Mutating a minibinder against a secreted Xanthomonas protein

The starting design was a 73-residue minibinder, modelled against a secreted protein from Xanthomonas, or possibly a single domain of it.

Target sequence: MVSSISGKKTRSLLFLVMAASVPSLGSAQSVQHAVNSRIISVAAGVRSLAFSANGKTVACYAVYANRSVAGPTLNSAVNYQVVSSSSSCRDQPYAVGYSVNFQPPSNKNMVFFRIDGAGRIAITEN

Starting design: SMSQEIPASKLDADAISDAVEKYVEENGLEDKVGLRFEYDDGYARVYIDYSDEVSEESVQDLALLLNALVAAQ

The predicted pose of the binder on its target:
Amino acid sequence: MVSSISGKKTRSLLFLVMAASVPSLGSAQSVQHAVNSRIISVAAGVRSLAFSANGKTVACYAVYANRSVAGPTLNSAVNYQVVSSSSSCRDQPYAVGYSVNFQPPSNKNMVFFRIDGAGRIAITEN
Amino acid sequence: SMSQEIPASKLDADAISDAVEKYVEENGLEDKVGLRFEYDDGYARVYIDYSDEVSEESVQDLALLLNALVAAQ
């Protein structure tokens, strides 16, 4: 479909041609692109990877050493804070391992969140 | 995916994570099954995500497991 999209139907978006509103910039800006992700950890002490947007945690994933799991589908228009932790997922702040800010690319379909043995988060984009 | 909702104050995420990990290891589902949590307004929604490679039998087992885990909280 329009894998765009189309949400409940269809036309996805309105692109757009709001020329006058293009004060905010093009694809980077007003066009959303869905980016899939995977989470890959070698860290024995990391139990979770949490994703926050606009100061609010939107999803938290259980993480296991030496495993690859599906991560969230991310929106290229959003700047996420991504936090690894030795605590399992919770509603409230907990022992933070490392934190990075990440805005997914508008021109790629997959990113990998790699958690090293110390809990640091490296991101690669395909 | 499948999901269940539970008040966030009742959630023992360690217990749920450990139980799902045990099932996944015992059944060779590493890399095909994931566990995630979404929080809203005092509730947590617990999801098990699975790839198309996971058998219908295992999907059903995971659904029963998740239901039992949430009920035990």
């Amino acid at each position: 479909m329009v894998s765009s999209i189309s949400g409940k139907k269809t036309r996805s978006l309105l692109f757009l041609v709001m020329a006058a509103s293009v004060p905010s910039l093009g694809s980077a800006q007003s066009v959303q692109h869905a980016v899939n992700s995977r989470i890959i950890s070698v860290a024995a002490g990391v139990r979770s990877l949490a994703f926050s947007a606009n100061g609010k945690t939107v999803a938290c994933y259980a993480v296991y050493a030496n495993r690859s799991v599906a991560g969230p589908t991310l929106n290229s228009a959003v700047n996420y804070q991504v936090v690894s932790s030795s605590s399992s997922c919770r509603d409230q702040p907990y022992a933070v391992g490392y934190s990075v800010n990440f805005q997914p690319p508008s021109n790629k379909n997959m990113v990998f969140f790699r958690i090293d043995g110390a809990g640091r988060i490296a991101i690669t984009e395909n | 995916s499948m999901s269940q909702e539970i008040p966030a104050s009742k959630l023992d995420a360690d217990a749920i994570s450990d139980a799902v990990e045990k099932y996944v290891e015992e059944n060779g589902l590493e890399d095909k099954v994931g566990l995630r949590f979404e929080y809203d307004d005092g509730y947590a929604r617990v999801y098990i995500d699975y790839s198309d490679e996971v058998s219908e039998e295992s999907v059903q087992d995971l659904a029963l497991l998740l239901n039992a885990l949430v009920a035990a909280q």

The structures and outcomes that follow were all computed, and none was checked by experiment.

The binder lay with its second strand alongside a target strand, pairing backbone to backbone through L35 with target A62 and through F37 with target C60. Along that binder strand, R36 rested on target Y61, E38 on A59 and F37 on C89, while Y39 reached the target's C89–D91 loop. The binder's first helix presented a row of acids: D14 and D18 formed salt bridges with target R47, and E21 and E25 with target R67. In the binder's loops, A8 touched target D91, E30 lay against R67, and D31 hydrogen-bonded to R38 and the backbone of S68.

Each candidate was made from the best design so far, called the reference, and compared with it. Mutations always refer to the binder.

1. In terms of predicted binding, K32D was a step backward from the reference. K32 sat in the loop before the second strand and had no lasting contact with the target, yet with aspartate there the complex could not be modelled reliably. The contacts did not explain this, though a further negative charge beside the binder's E30 and D31 may have unsettled the loop.

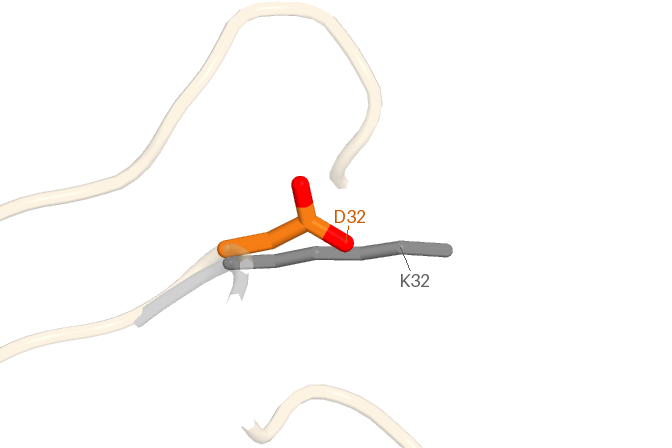
The K32D site, with no target residue near enough to draw; close-ups show the old side chain in gray, the new one in orange and target residues in blue. Throughout, dashed lines are the polar contacts of just the one model drawn; the text counts only contacts that most of the models share.

2. Versus the reference, the D40N variant was predicted to be an equally good binder. D40, on the second strand, only grazed target K56, and asparagine did the same. Removing a negative charge near a lysine might have been costly, but this contact was apparently too marginal to matter. The starting design remained the reference.

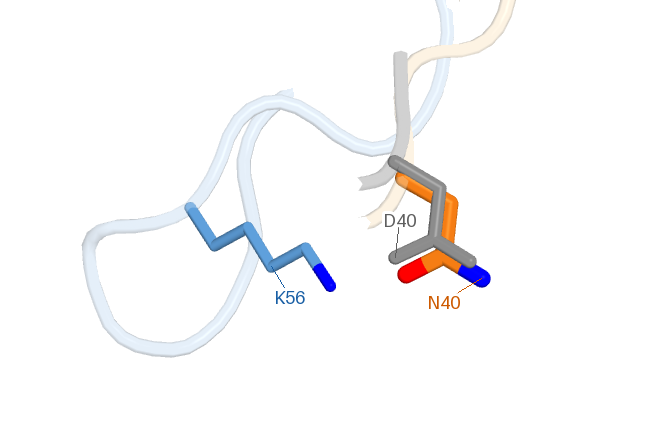
D40N beside target K56.

3. D14T seemed to diminish modelled affinity sharply. On the first helix, D14 had formed a salt bridge with target R47 and hydrogen-bonded to target S88 through both side chain and backbone. The threonine variant found no convincing placement. A hydroxyl can hydrogen-bond but cannot balance an arginine's charge, and threonine's branched side chain is also less comfortable in a helix.

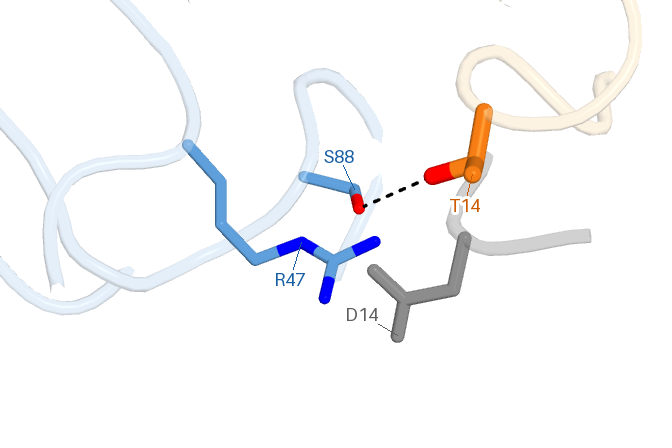
D14T with target R47 and S88.

4. For predicted binding, Y39V was a large step backward. Y39 extended from the second strand to lie against target R90 and D91, hydrogen-bonding to the backbone of C89 and R90. With valine, the binder's position became uncertain. Valine suits a strand well, so the likelier problem was that it was too short to cover the target loop as the ring had.

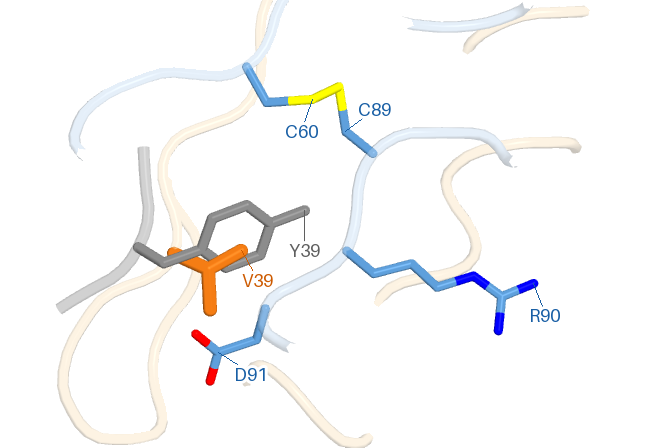
Y39V with target C60, C89, R90 and D91.

5. Against the reference, the E38D variant was predicted to be a much weaker binder. E38 had leaned on target A59 from the second strand, and no dependable complex emerged with aspartate. The charge was unchanged, which pointed to shape: aspartate has one methylene fewer to lay against an alanine and is less at home in a strand. Even so, so modest a contact hardly accounted for the size of the loss.

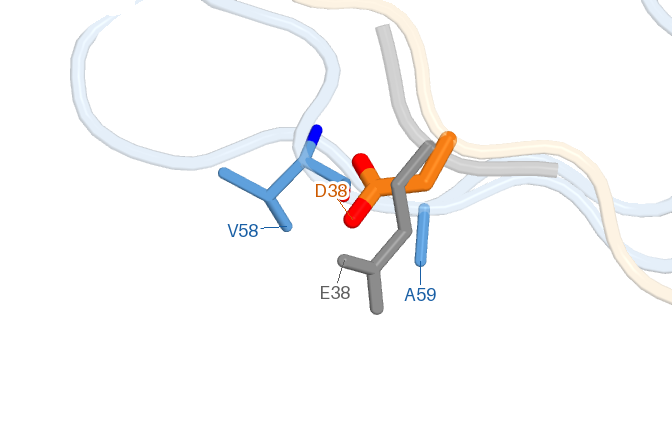
E38D with target V58 and A59.

6. Y39N appeared to cut predicted affinity severely. The tyrosine's packing on target R90 and D91 and its hydrogen bonding to that loop's backbone gave way to a poorly defined complex. Asparagine can donate a hydrogen bond, but it lacks the reach and flat surface of a ring. With a small polar and a small nonpolar residue both faring badly, size or aromatic shape looked important here.

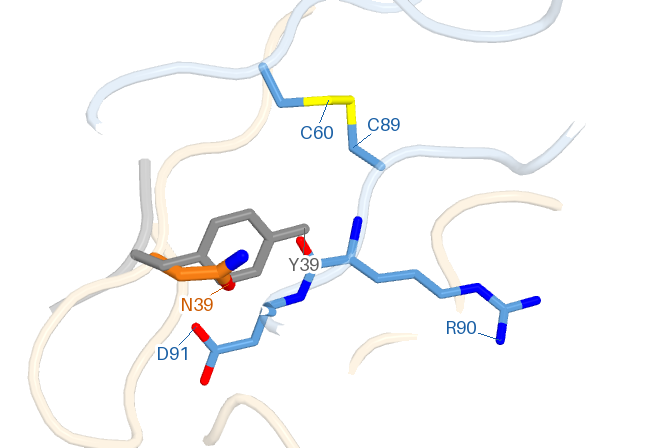
Y39N with target C60, C89, R90 and D91.

7. In the modelled binding, S17K was a major setback. S17, on the first helix, had hydrogen-bonded to target Y64 through its backbone, and the lysine variant did not dock with any certainty. Lysine has the same backbone, so I would suspect its bulk where the helix came close to the target, or its positive charge near target R47.

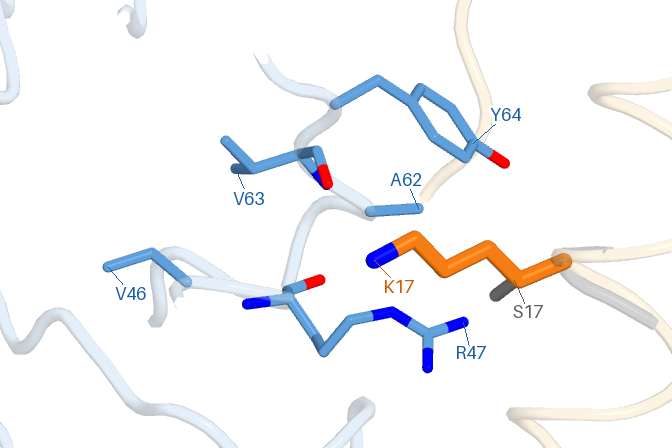
S17K with target V46, R47, A62, V63 and Y64.

8. Compared with the reference, the D14N variant was expected to bind far more weakly. The model could no longer settle on an arrangement for the helix that had met target R47 and S88. Asparagine nearly matches aspartate in size and can still hydrogen-bond, so this was a cleaner test than threonine, and it suggested that the charge pairing with R47 mattered.

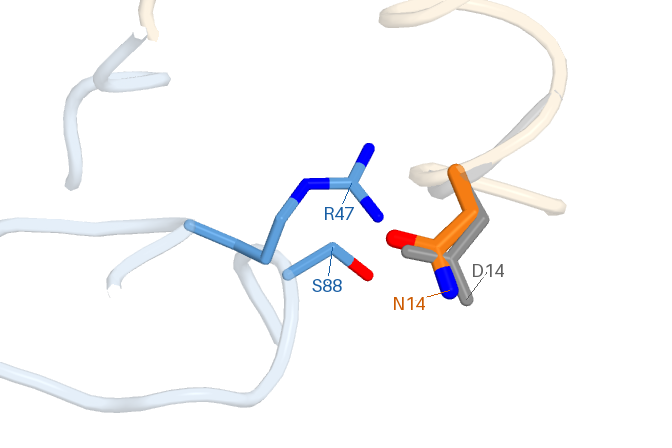
D14N with target R47 and S88.

9. L35I seemed to enhance predicted affinity greatly. Like leucine, isoleucine paired its backbone with target A62 and packed against that residue. The new contacts appeared on the binder's helix, where D18 now hydrogen-bonded to target Y64 through its side chain and backbone. Isoleucine branches at the beta carbon and favors an extended backbone, so it may have steadied the strand and subtly reseated the helix. This candidate became the reference.

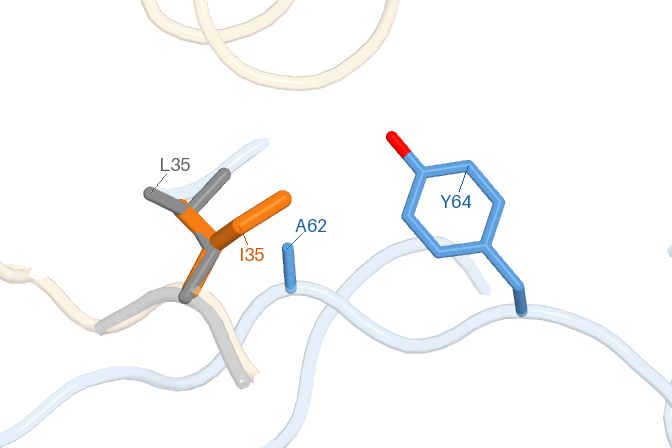
L35I with target A62 and Y64.

10. In terms of computed binding, D18E/I35M fell far behind the new reference. D18 had engaged target R47 and Y64, and I35 had held the strand against target A62; the double mutant had no trustworthy binding mode. Glutamate keeps the charge but moves it outward, while methionine replaces a branched side chain with a flexible one. Either could have been responsible, and the pair could not be separated.

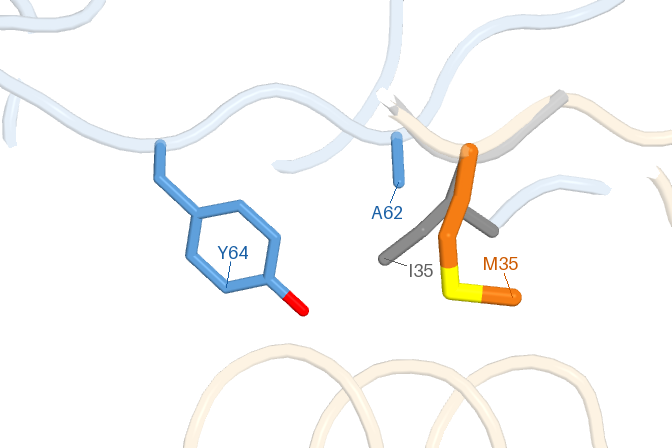
The I35M mutation with target A62 and Y64.

11. Versus the reference, D14N, now on the L35I background, was again predicted to be much the weaker binder. In this reference, D14 no longer hydrogen-bonded to target S88, leaving the salt bridge with R47 as its steady contact. The neutral amide once more left the complex unresolved, which strengthened the case for a negative charge at this position.

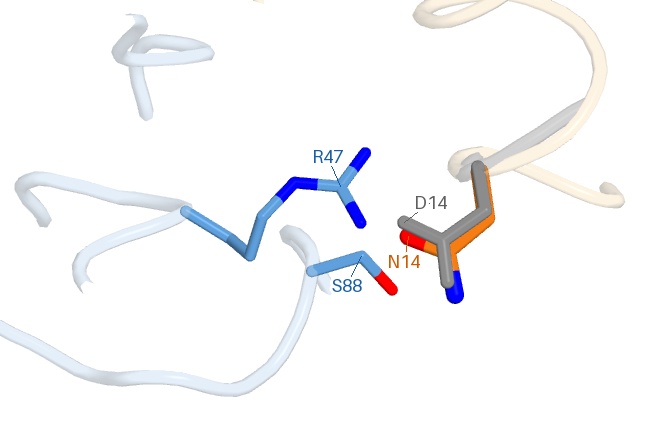
D14N on the L35I background, with target R47 and S88.

12. D14E appeared to reduce modelled affinity drastically. Glutamate could in principle have kept the salt bridge with target R47, but the variant had no well-defined position on the target. Charge alone was therefore apparently insufficient. Taken with threonine and asparagine, this implied that the site needed a carboxylate held at aspartate's short distance from the helix.

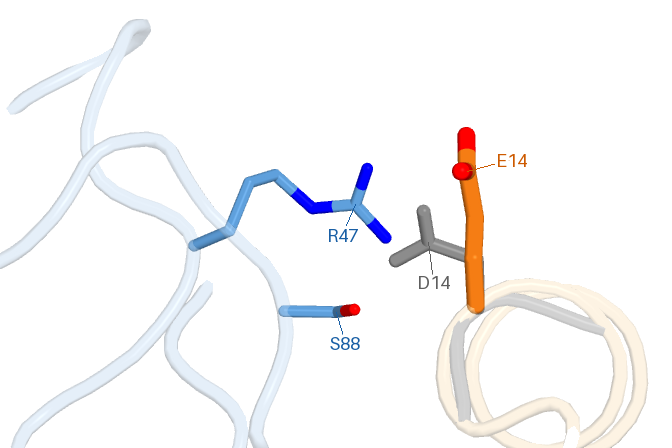
D14E with target R47 and S88.

13. For expected binding, R36F was a long step backward. R36 had lain against target Y61 from the second strand, and with phenylalanine the docking became unreliable. Two rings might be expected to stack well, but arginine can bend its chain along a tyrosine and offer a charged, hydrogen-bonding tip. A rigid, nonpolar ring may have been unable to reproduce that fit.

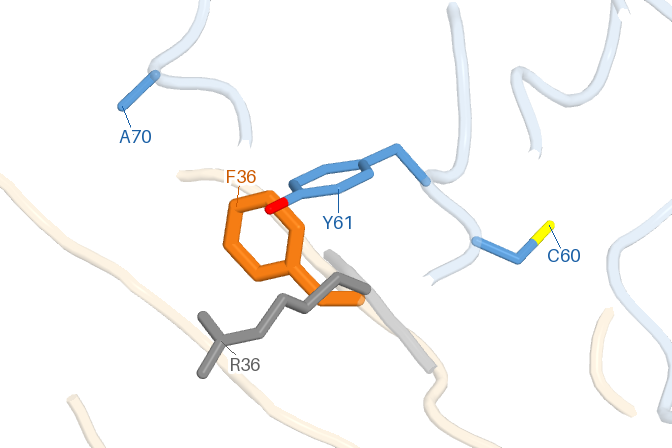
R36F with target C60, Y61 and A70.

14. Relative to the reference, the Y39F variant was predicted to be the stronger binder. In the reference, Y39 packed on target T57, R90 and D91 and hydrogen-bonded to the R90 backbone. Phenylalanine gave up that bond and the T57 contact, packing instead across C89, R90 and D91. Elsewhere, binder A8 regained its contact with target D91, while E38 came away from target A59. Alongside valine and asparagine, this suggested that the ring was what counted, and that it sat better without a hydroxyl. L35I/Y39F became the reference.

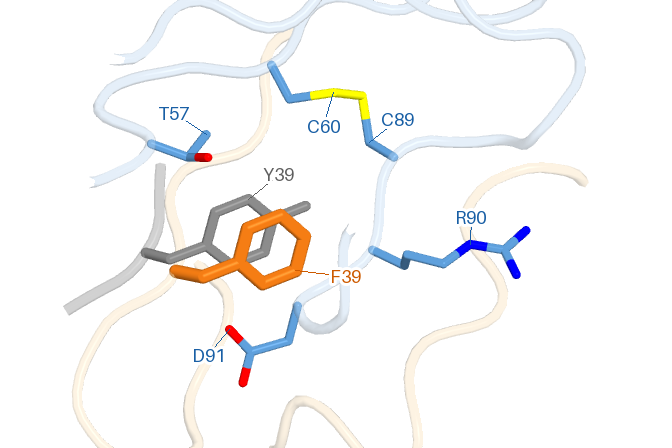
Y39F with target T57, C60, C89, R90 and D91.

15. S17R/R36L seemed to weaken predicted affinity profoundly. S17 had hydrogen-bonded through its backbone to target Y64, and R36 had packed on target Y61; with both replaced, no credible complex formed in the model. Each mutation echoed an earlier loss, placing a long cation at 17 or a nonpolar side chain at 36, but their separate contributions remained unknown.

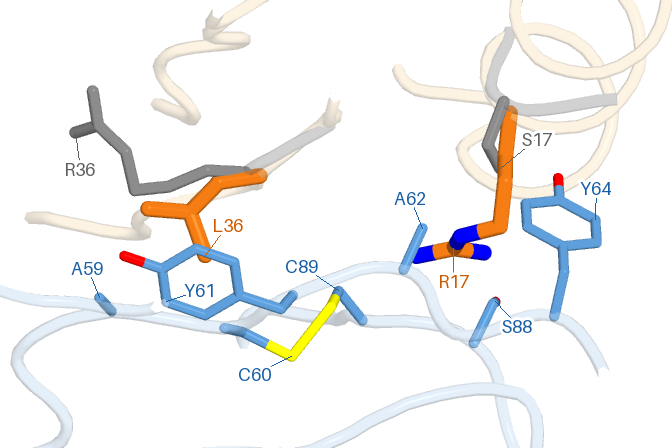
S17R/R36L with nearby target residues, including Y61, A62 and Y64.

16. In terms of predicted binding, I6L was neither a gain nor a loss. Position 6 lay on the binder's first strand, and neither residue made a persistent contact with the target. Away from the interface, one aliphatic side chain apparently served as well as its isomer. The reference kept I6.

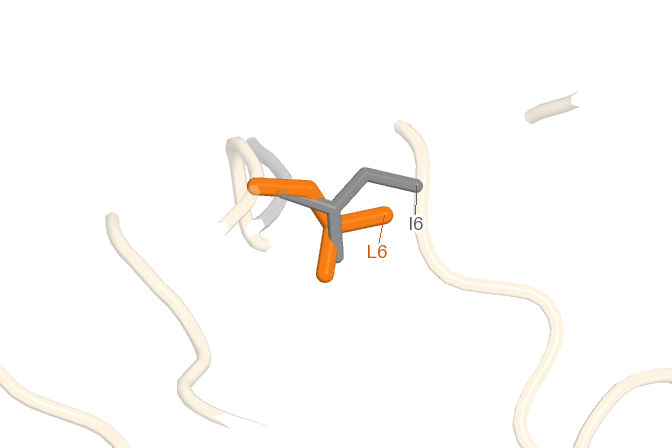
The I6L site, with no target residue near enough to draw.

17. Set against the reference, the A13L variant was computed to be a far weaker binder. A13, on the first helix, only brushed target S88 and C89, yet leucine left the binder without a settled position. A light contact need not mean spare room: the larger side chain probably crowded the target loop, right beside the binder's sensitive D14.

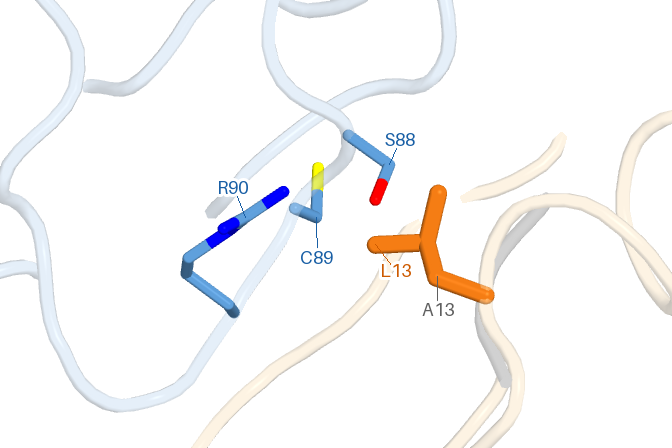
A13L with target S88, C89 and R90.

18. G34S/D49I appeared to enhance modelled affinity. G34, on the second strand, had scarcely reached target V69, whereas serine packed on target Y61 and hydrogen-bonded to the backbone of A70. On the third strand, I49 stayed at the fringe of target Y61, as D49 had. Binder R36 also gained a hydrogen bond to Y61. Serine made the visible new contacts, but isoleucine could have firmed up the sheet or freed R36 from a neighbouring acid, so neither could be credited alone. Both were kept.

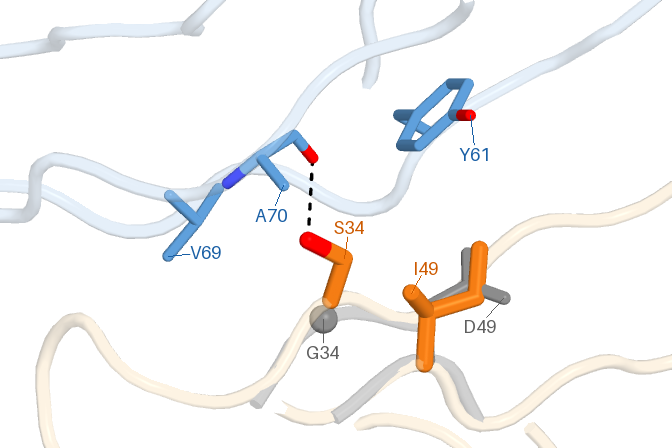
G34S/D49I with target Y61, V69 and A70.

The best design overall was G34S/L35I/Y39F/D49I. It was predicted to bind far better than the starting design, with a confidently modelled interface that also included a salt bridge from binder D40 to target K56.

Final design: SMSQEIPASKLDADAISDAVEKYVEENGLEDKVSIRFEFDDGYARVYIIYSDEVSEESVQDLALLLNALVAAQ

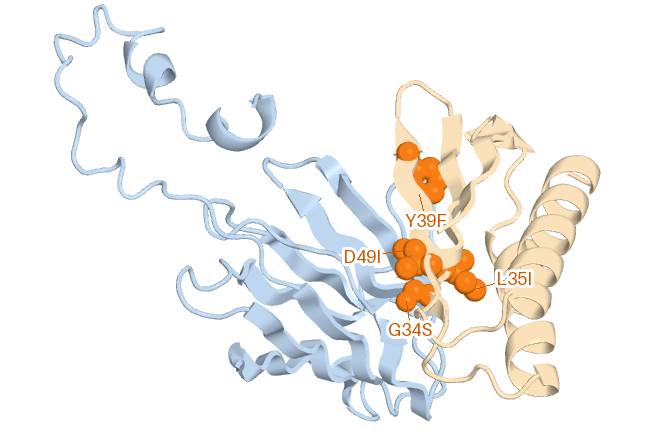
The whole final complex, with the target in pale blue, the binder in pale orange and the side chains that differ from the start as orange spheres.

For this target, the predictions favored a binder strand paired with target C60 and A62, with isoleucine at binder position 35 and F37 against target C89. Position 39 called for an aromatic ring on the C89–D91 loop, preferably phenylalanine. Around target Y61, the preferred arrangement was arginine at 36 with the jointly introduced S34 and I49. On the helix, the predictions favored aspartate specifically at 14, facing target R47, and small residues at 13 and 17. The best design also retained D18 against target R47 and Y64, and E21 and E25 against target R67, though none of these acids was tested alone.

The changes to avoid, on these predictions, were neutralizing or lengthening D14, adding bulk at 13, placing a long cation at 17, removing the ring at 39, putting phenylalanine at 36, and introducing aspartate at 32 or 38. Only the conservative mutations at 6 and 40 made no appreciable difference.